Reshaping a nanobody for G patch domain-containing protein 11-like

The target is G patch domain-containing protein 11-like, from Rhagoletis pomonella.

Target sequence: ADERFAIGALKRCQLTCETIDVENGIKEPELSWFWPERESNLSEEANEAPEDIAIADDISDEEEFTPIEKLEMLTSYLRTSYKFCFWCGVHYKDQEDMSTNCPGEARDDH

Starting nanobody, numbered sequentially along the chain: QVQLQESGGGLVQAGGSLRLSCAASGSNLRYSAMGWYRQAPGKEREFVAAIRAFHPPEYADSVKGRFTISRDNAKNTVYLQMNSLKPEDTAVYYCAVGRLSLDNPEYWGQGTQVTVSS

Every structure and outcome here is a computed view of the interface, not a lab measurement.

Problem: Is this binder improved by swapping His55 to Lys and Arg99 to Met?

Solution: It appears not; predicted binding worsens sharply. In the starting binder, His55 in the CDR2 loop hydrogen-bonds to target Ser76, while Arg99 in CDR3 forms a salt bridge with target Glu69 and bonds to the Glu64 backbone. Methionine's side chain can do neither of arginine's jobs, though either swap could be responsible. The variant cannot be placed reliably.

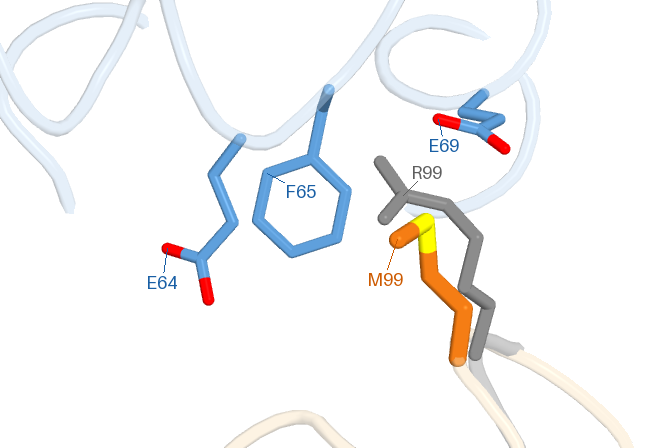
Arg99 to Met on the earlier pose, with the old side chain gray, the new one orange, and target Glu64, Phe65 and Glu69 blue. Here and below, any dashes link polar atoms that lie close in one sampled model; the discussion ignores those that don't recur across predictions.

Problem: Does swapping Ser27 to Lys and Leu100 to Asn affect how the binder binds?

Solution: It seems to: predicted binding improves. In CDR1, Lys27 gains a salt bridge to target Glu64, where serine had no steady partner. In CDR3, Asn100 gives up leucine's contact with target Phe65 but still rests against Glu69 and Met73, and its amide hydrogen-bonds to Glu72. Both swaps plausibly suit this acidic surface, and both enter the running best.

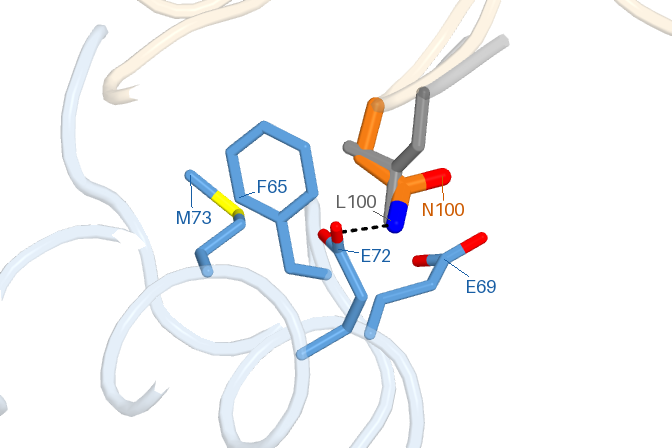
Leu100 to Asn, beside target Phe65, Glu69, Glu72 and Met73.

Problem: Will the target be bound less tightly after swapping binder Tyr31 to Leu?

Solution: Yes, much less tightly, by prediction. Leucine keeps this CDR1 position against target Leu31 and Phe65 but drops tyrosine's hydrogen bonds to Glu30. Binder Arg99 also stops packing against target Glu69, as does binder Asn100 against target Met73, so the cost may lie partly in a loosened CDR3.

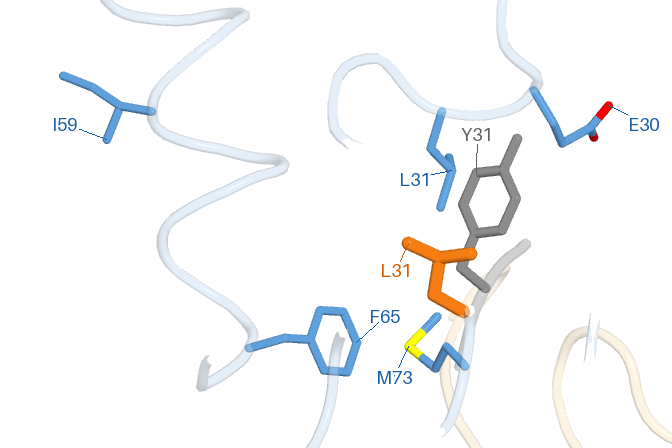
Tyr31 to Leu, beside target Glu30, Leu31 and Phe65.

Problem: What does swapping binder Arg99 to Ser and Asn100 to His do to binding?

Solution: It severely impairs predicted binding, leaving no dependable pose. Serine is short and uncharged, unable to replace arginine's salt bridge to target Glu69, and histidine may fit poorly where asparagine bonded to target Glu72. The two effects cannot be separated.

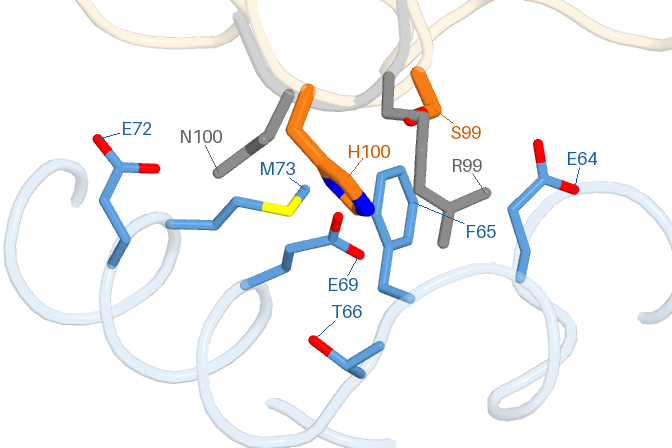
Arg99 to Ser and Asn100 to His on the earlier pose, near target Glu64, Glu69 and Glu72.

Problem: Is binding increased, decreased or unchanged by swapping binder Tyr31 to His?

Solution: About unchanged in the prediction, so the running best keeps tyrosine. Histidine still lies against target Leu31 and Phe65 but lacks the hydrogen bonds to Glu30. Those bonds therefore seem dispensable, at least when a flat ring preserves the packing.

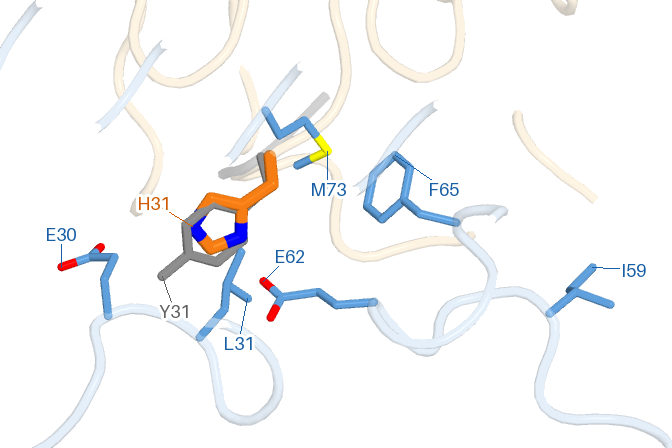
Tyr31 to His, beside target Glu30, Leu31 and Phe65.

Problem: Is this binder improved by swapping Asn28 to Met and Phe54 to Ile?

Solution: It appears not; predicted binding is far worse, and the placement is uncertain. Asn28 in CDR1 had no steady partner, but Phe54 in CDR2 nestled among target Glu30, Leu31, Phe34, Met73, Ser76 and Tyr77. Losing that ring is the likelier cause, though this pair cannot prove it.

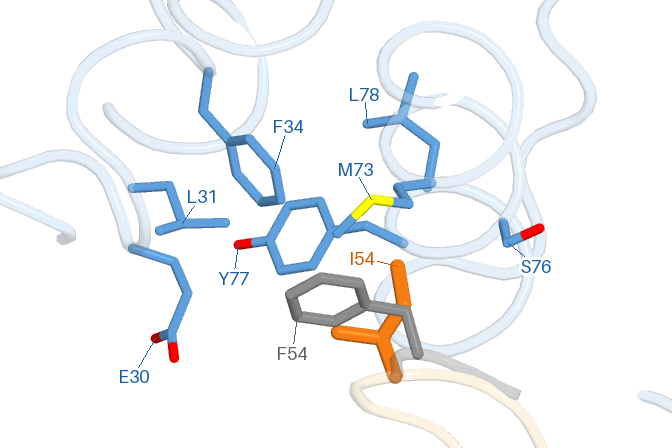
Phe54 to Ile on the earlier pose, near target Phe34, Met73 and Tyr77.

Problem: Does swapping Phe54 to Arg affect how the binder binds?

Solution: It seems to: predicted binding weakens drastically, and no convincing complex emerges. Although the target is acidic overall, the patch around its Phe34, Met73 and Tyr77 is largely nonpolar, and probably accommodates a ring better than a flexible, charged chain.

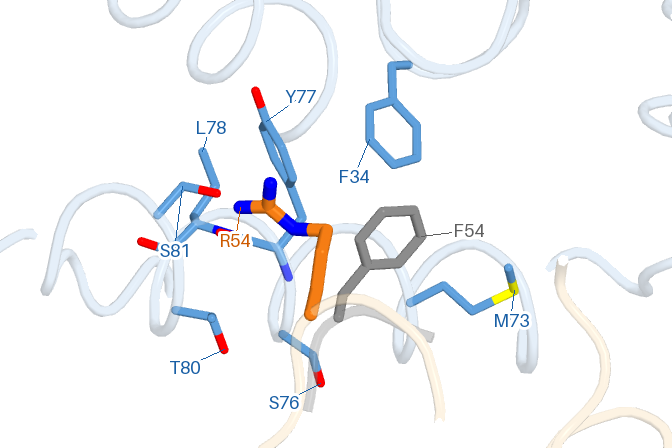
Phe54 to Arg on the earlier pose, near target Phe34, Met73 and Tyr77.

Problem: Will the target be bound less tightly after swapping binder Arg30 to Ser and Pro56 to Glu?

Solution: Yes, far less tightly in the model, with no settled pose. Arg30 in CDR1 formed a salt bridge with target Glu30, while Pro56 in CDR2 only grazed target Thr80. Both swaps make the binder more negative, which may repel this target, and losing proline could also loosen the loop.

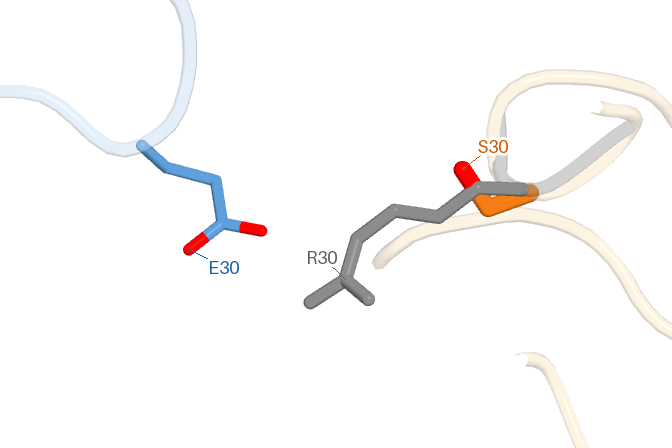
Arg30 to Ser on the earlier pose, near target Glu30.

Problem: What does swapping binder Tyr31 to Arg and Phe54 to Leu do to binding?

Solution: It greatly impairs modelled binding, and the new contacts are uncertain. The binder loses two aromatic rings that together covered target Leu31, Phe34, Phe65 and Met73. Lost nonpolar packing is a reasonable explanation, with each swap's share unknown.

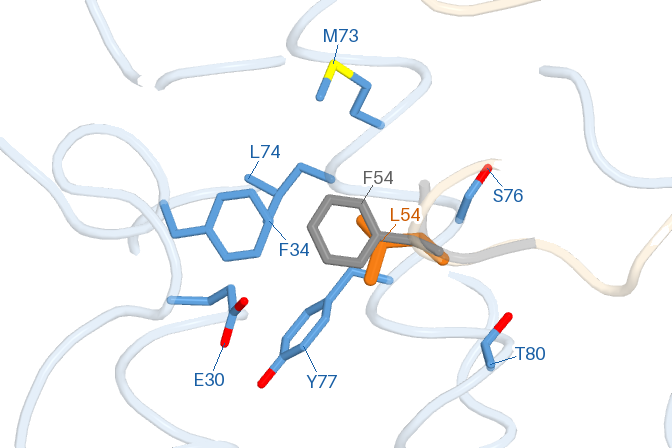
Phe54 to Leu on the earlier pose, near target Phe34, Met73 and Tyr77.

Problem: Is binding increased, decreased or unchanged by swapping binder Phe54 to Ile alone?

Solution: Decreased, steeply, in the prediction. This swap suffices to lose a reliable pose without any change at binder Asn28. Isoleucine is hydrophobic, but its smaller, branched shape presumably cannot reproduce the ring's fit against target Phe34 and Tyr77.

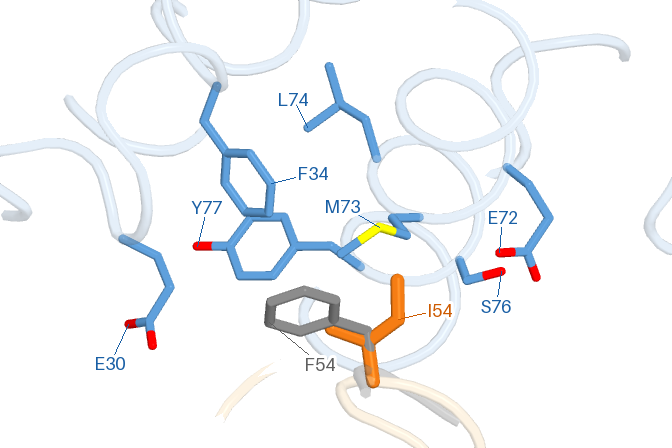
Phe54 to Ile on the earlier pose, near target Phe34, Ser76 and Tyr77.

Problem: Is this binder improved by swapping Asn28 to Ser and Asn100 to Leu?

Solution: It appears not; predicted binding worsens. Position 28 has no steady partner either way. The restored leucine touches target Glu72 but cannot hydrogen-bond to it. Binder His55 also loses its bond to that glutamate, and binder Lys27 its salt bridge to target Glu64. This suggests the polar links matter, without isolating either swap.

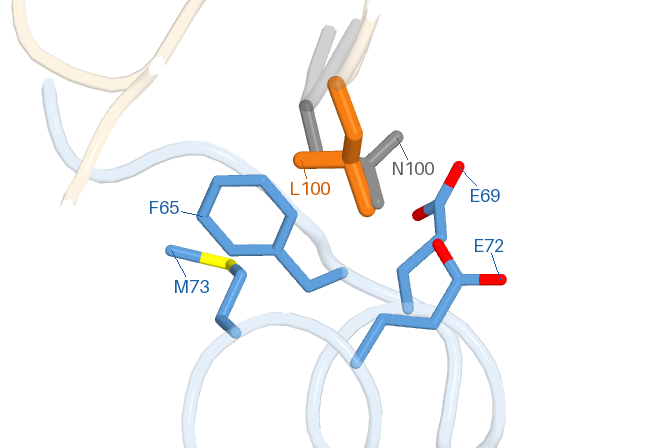
Asn100 to Leu, beside target Glu69, Glu72 and Met73.

Problem: Does swapping Tyr31 to Leu and Glu106 to Arg affect how the binder binds?

Solution: It seems to: predicted binding improves, and both swaps join the running best. Binder Leu31 loses the bonds to target Glu30 but touches target Asp61 and Met73 as well as Leu31 and Phe65. Binder His55 trades its hydrogen bond to target Glu72 for one to Glu105.

Since the leucine swap alone fared badly, Glu106 to Arg in CDR3 makes the difference. Neither residue there has a steady target contact, so direct contacts don't explain it. Reversing the charge may help through longer-range attraction.

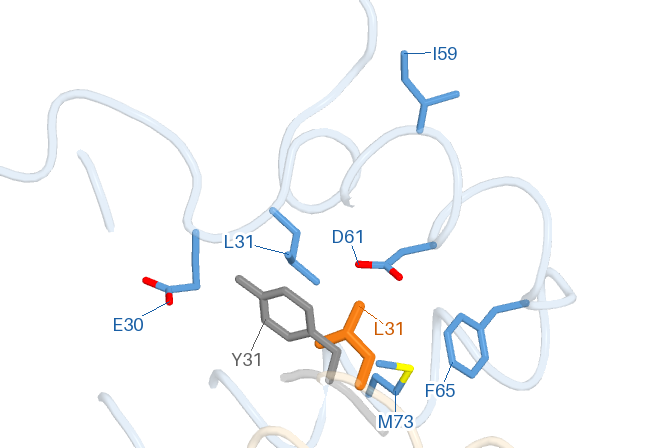
Tyr31 to Leu, beside target Leu31, Asp61, Phe65 and Met73.

Problem: Will the target be bound less tightly after swapping binder Leu31 to Ala and Phe54 to Ile?

Solution: Yes, much weaker binding is predicted, with no trustworthy pose. Alanine is probably too short to reach target Phe65 and Met73, but isoleucine at 54 was already damaging alone, so alanine's own cost is unknown.

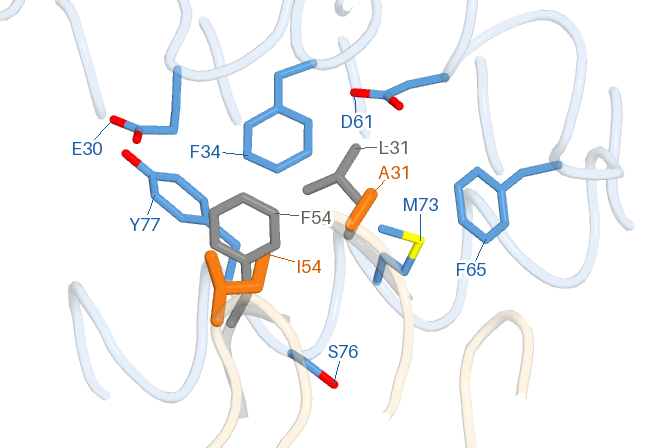
Leu31 to Ala and Phe54 to Ile on the earlier pose, near target Phe34, Phe65 and Met73.

Problem: What does swapping binder Asn28 to His and Phe54 to Asn do to binding?

Solution: It badly impairs predicted binding, and the complex is poorly defined. Asn28 only brushed target Asp61, whereas position 54 trades a well-packed ring for a small polar amide. That is the likelier culprit, given the other swaps there.

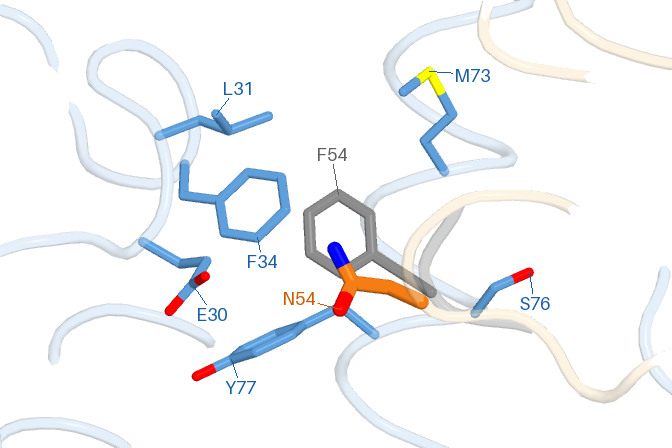
Phe54 to Asn on the earlier pose, near target Phe34, Met73 and Tyr77.

Problem: Is binding increased, decreased or unchanged by swapping binder Phe54 to Leu alone?

Solution: Decreased, by a wide margin in the model. Even this usually conservative swap leaves the placement unreliable. The patch around target Phe34 and Tyr77 apparently needs the size or flatness of an aromatic ring.

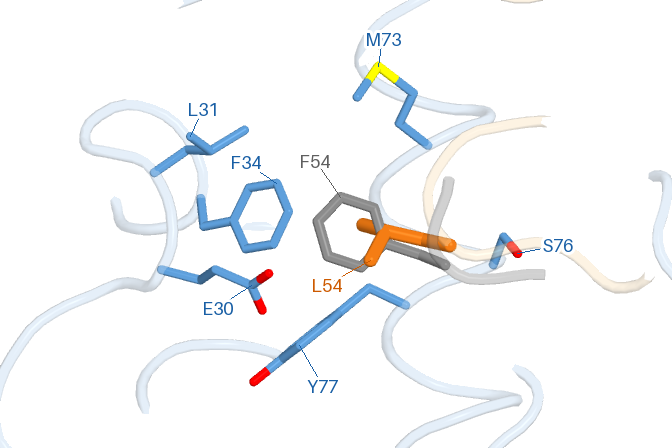
Phe54 to Leu, beside target Phe34, Met73 and Tyr77.

Problem: Is this binder improved by swapping Asn28 to Arg and Arg30 to Asp?

Solution: It appears not; predicted binding falls sharply, with no clear pose. In the running best, Arg30 forms a salt bridge with target Asp57. Aspartate would put like charges together there, and the new arginine at 28 may either fail to compensate or do harm itself.

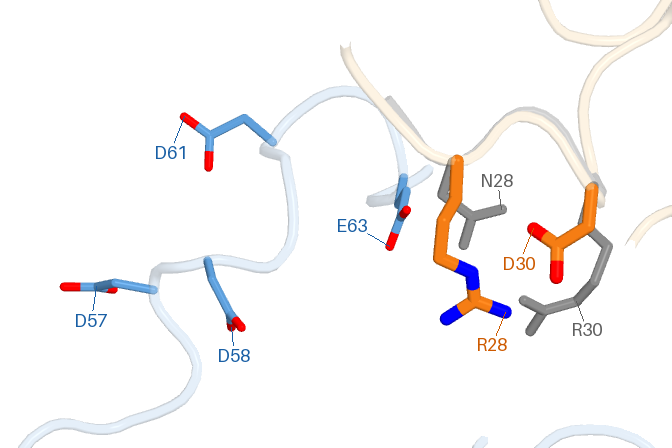
Asn28 to Arg and Arg30 to Asp, beside target Asp57, Asp58, Asp61 and Glu63.

Problem: Does swapping Ser32 to Asn affect how the binder binds?

Solution: It seems to: predicted binding improves, and the swap is kept. Serine had no steady contact, and asparagine only skims target Glu63. However, binder Lys27 and Arg30 gain salt bridges to target Glu63 and Glu62 respectively, and binder Arg99 settles against that same Glu63. The benefit is probably indirect, through better alignment of CDR1 with this acidic loop.

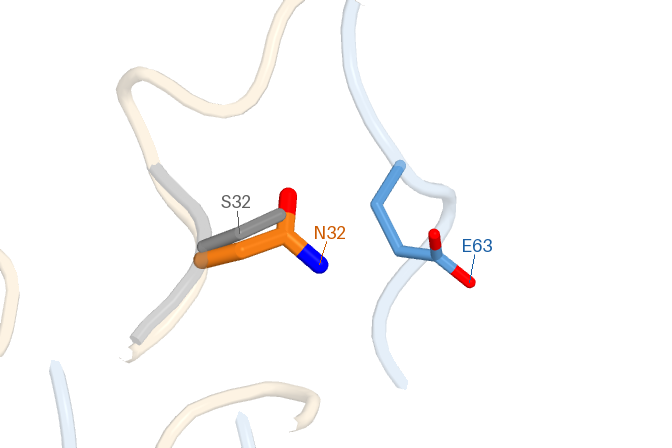
Ser32 to Asn, beside target Glu63.

The overall best carries Ser27 to Lys, Tyr31 to Leu, Ser32 to Asn, Leu100 to Asn and Glu106 to Arg. It has a confidently modelled interface and is predicted to bind far better than the start.

Final sequence: QVQLQESGGGLVQAGGSLRLSCAASGKNLRLNAMGWYRQAPGKEREFVAAIRAFHPPEYADSVKGRFTISRDNAKNTVYLQMNSLKPEDTAVYYCAVGRNSLDNPRYWGQGTQVTVSS

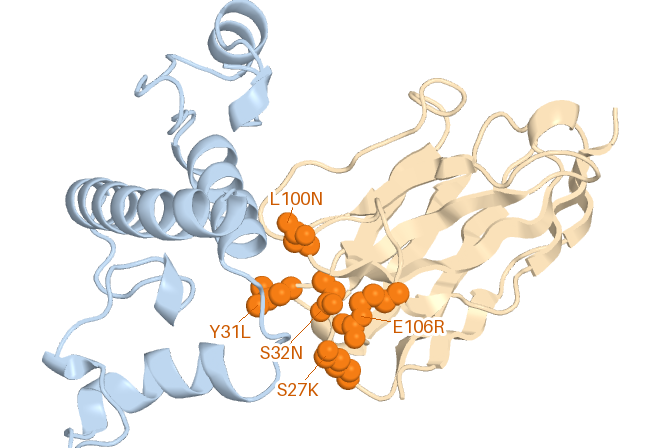
The final complex, with the target pale blue, the binder pale orange and the changed side chains as orange spheres.

The predictions favor a nonpolar core flanked by positive charge. The clearest need is binder Phe54, whose ring sits against target Leu31, Phe34, Met73 and Tyr77 while its backbone bonds to Thr80. Binder position 31 extends the packing to target Phe65, using tyrosine, histidine or, when Arg106 is present, leucine.

Around that core, binder Lys27, Arg30, Arg99 and Arg106 form salt bridges with target Glu62, Glu63 and Glu69, apparently helped by binder Asn32. Polar side chains suit binder positions 100 and 55, where asparagine and histidine hydrogen-bond to target Glu72 and Glu105. Most of these preferences rest on paired swaps, so they are less certain individually.

The predictions argue against replacing binder Phe54, even with leucine or isoleucine, and more tentatively against removing Arg30 or Arg99 or adding acidic residues to the binding loops.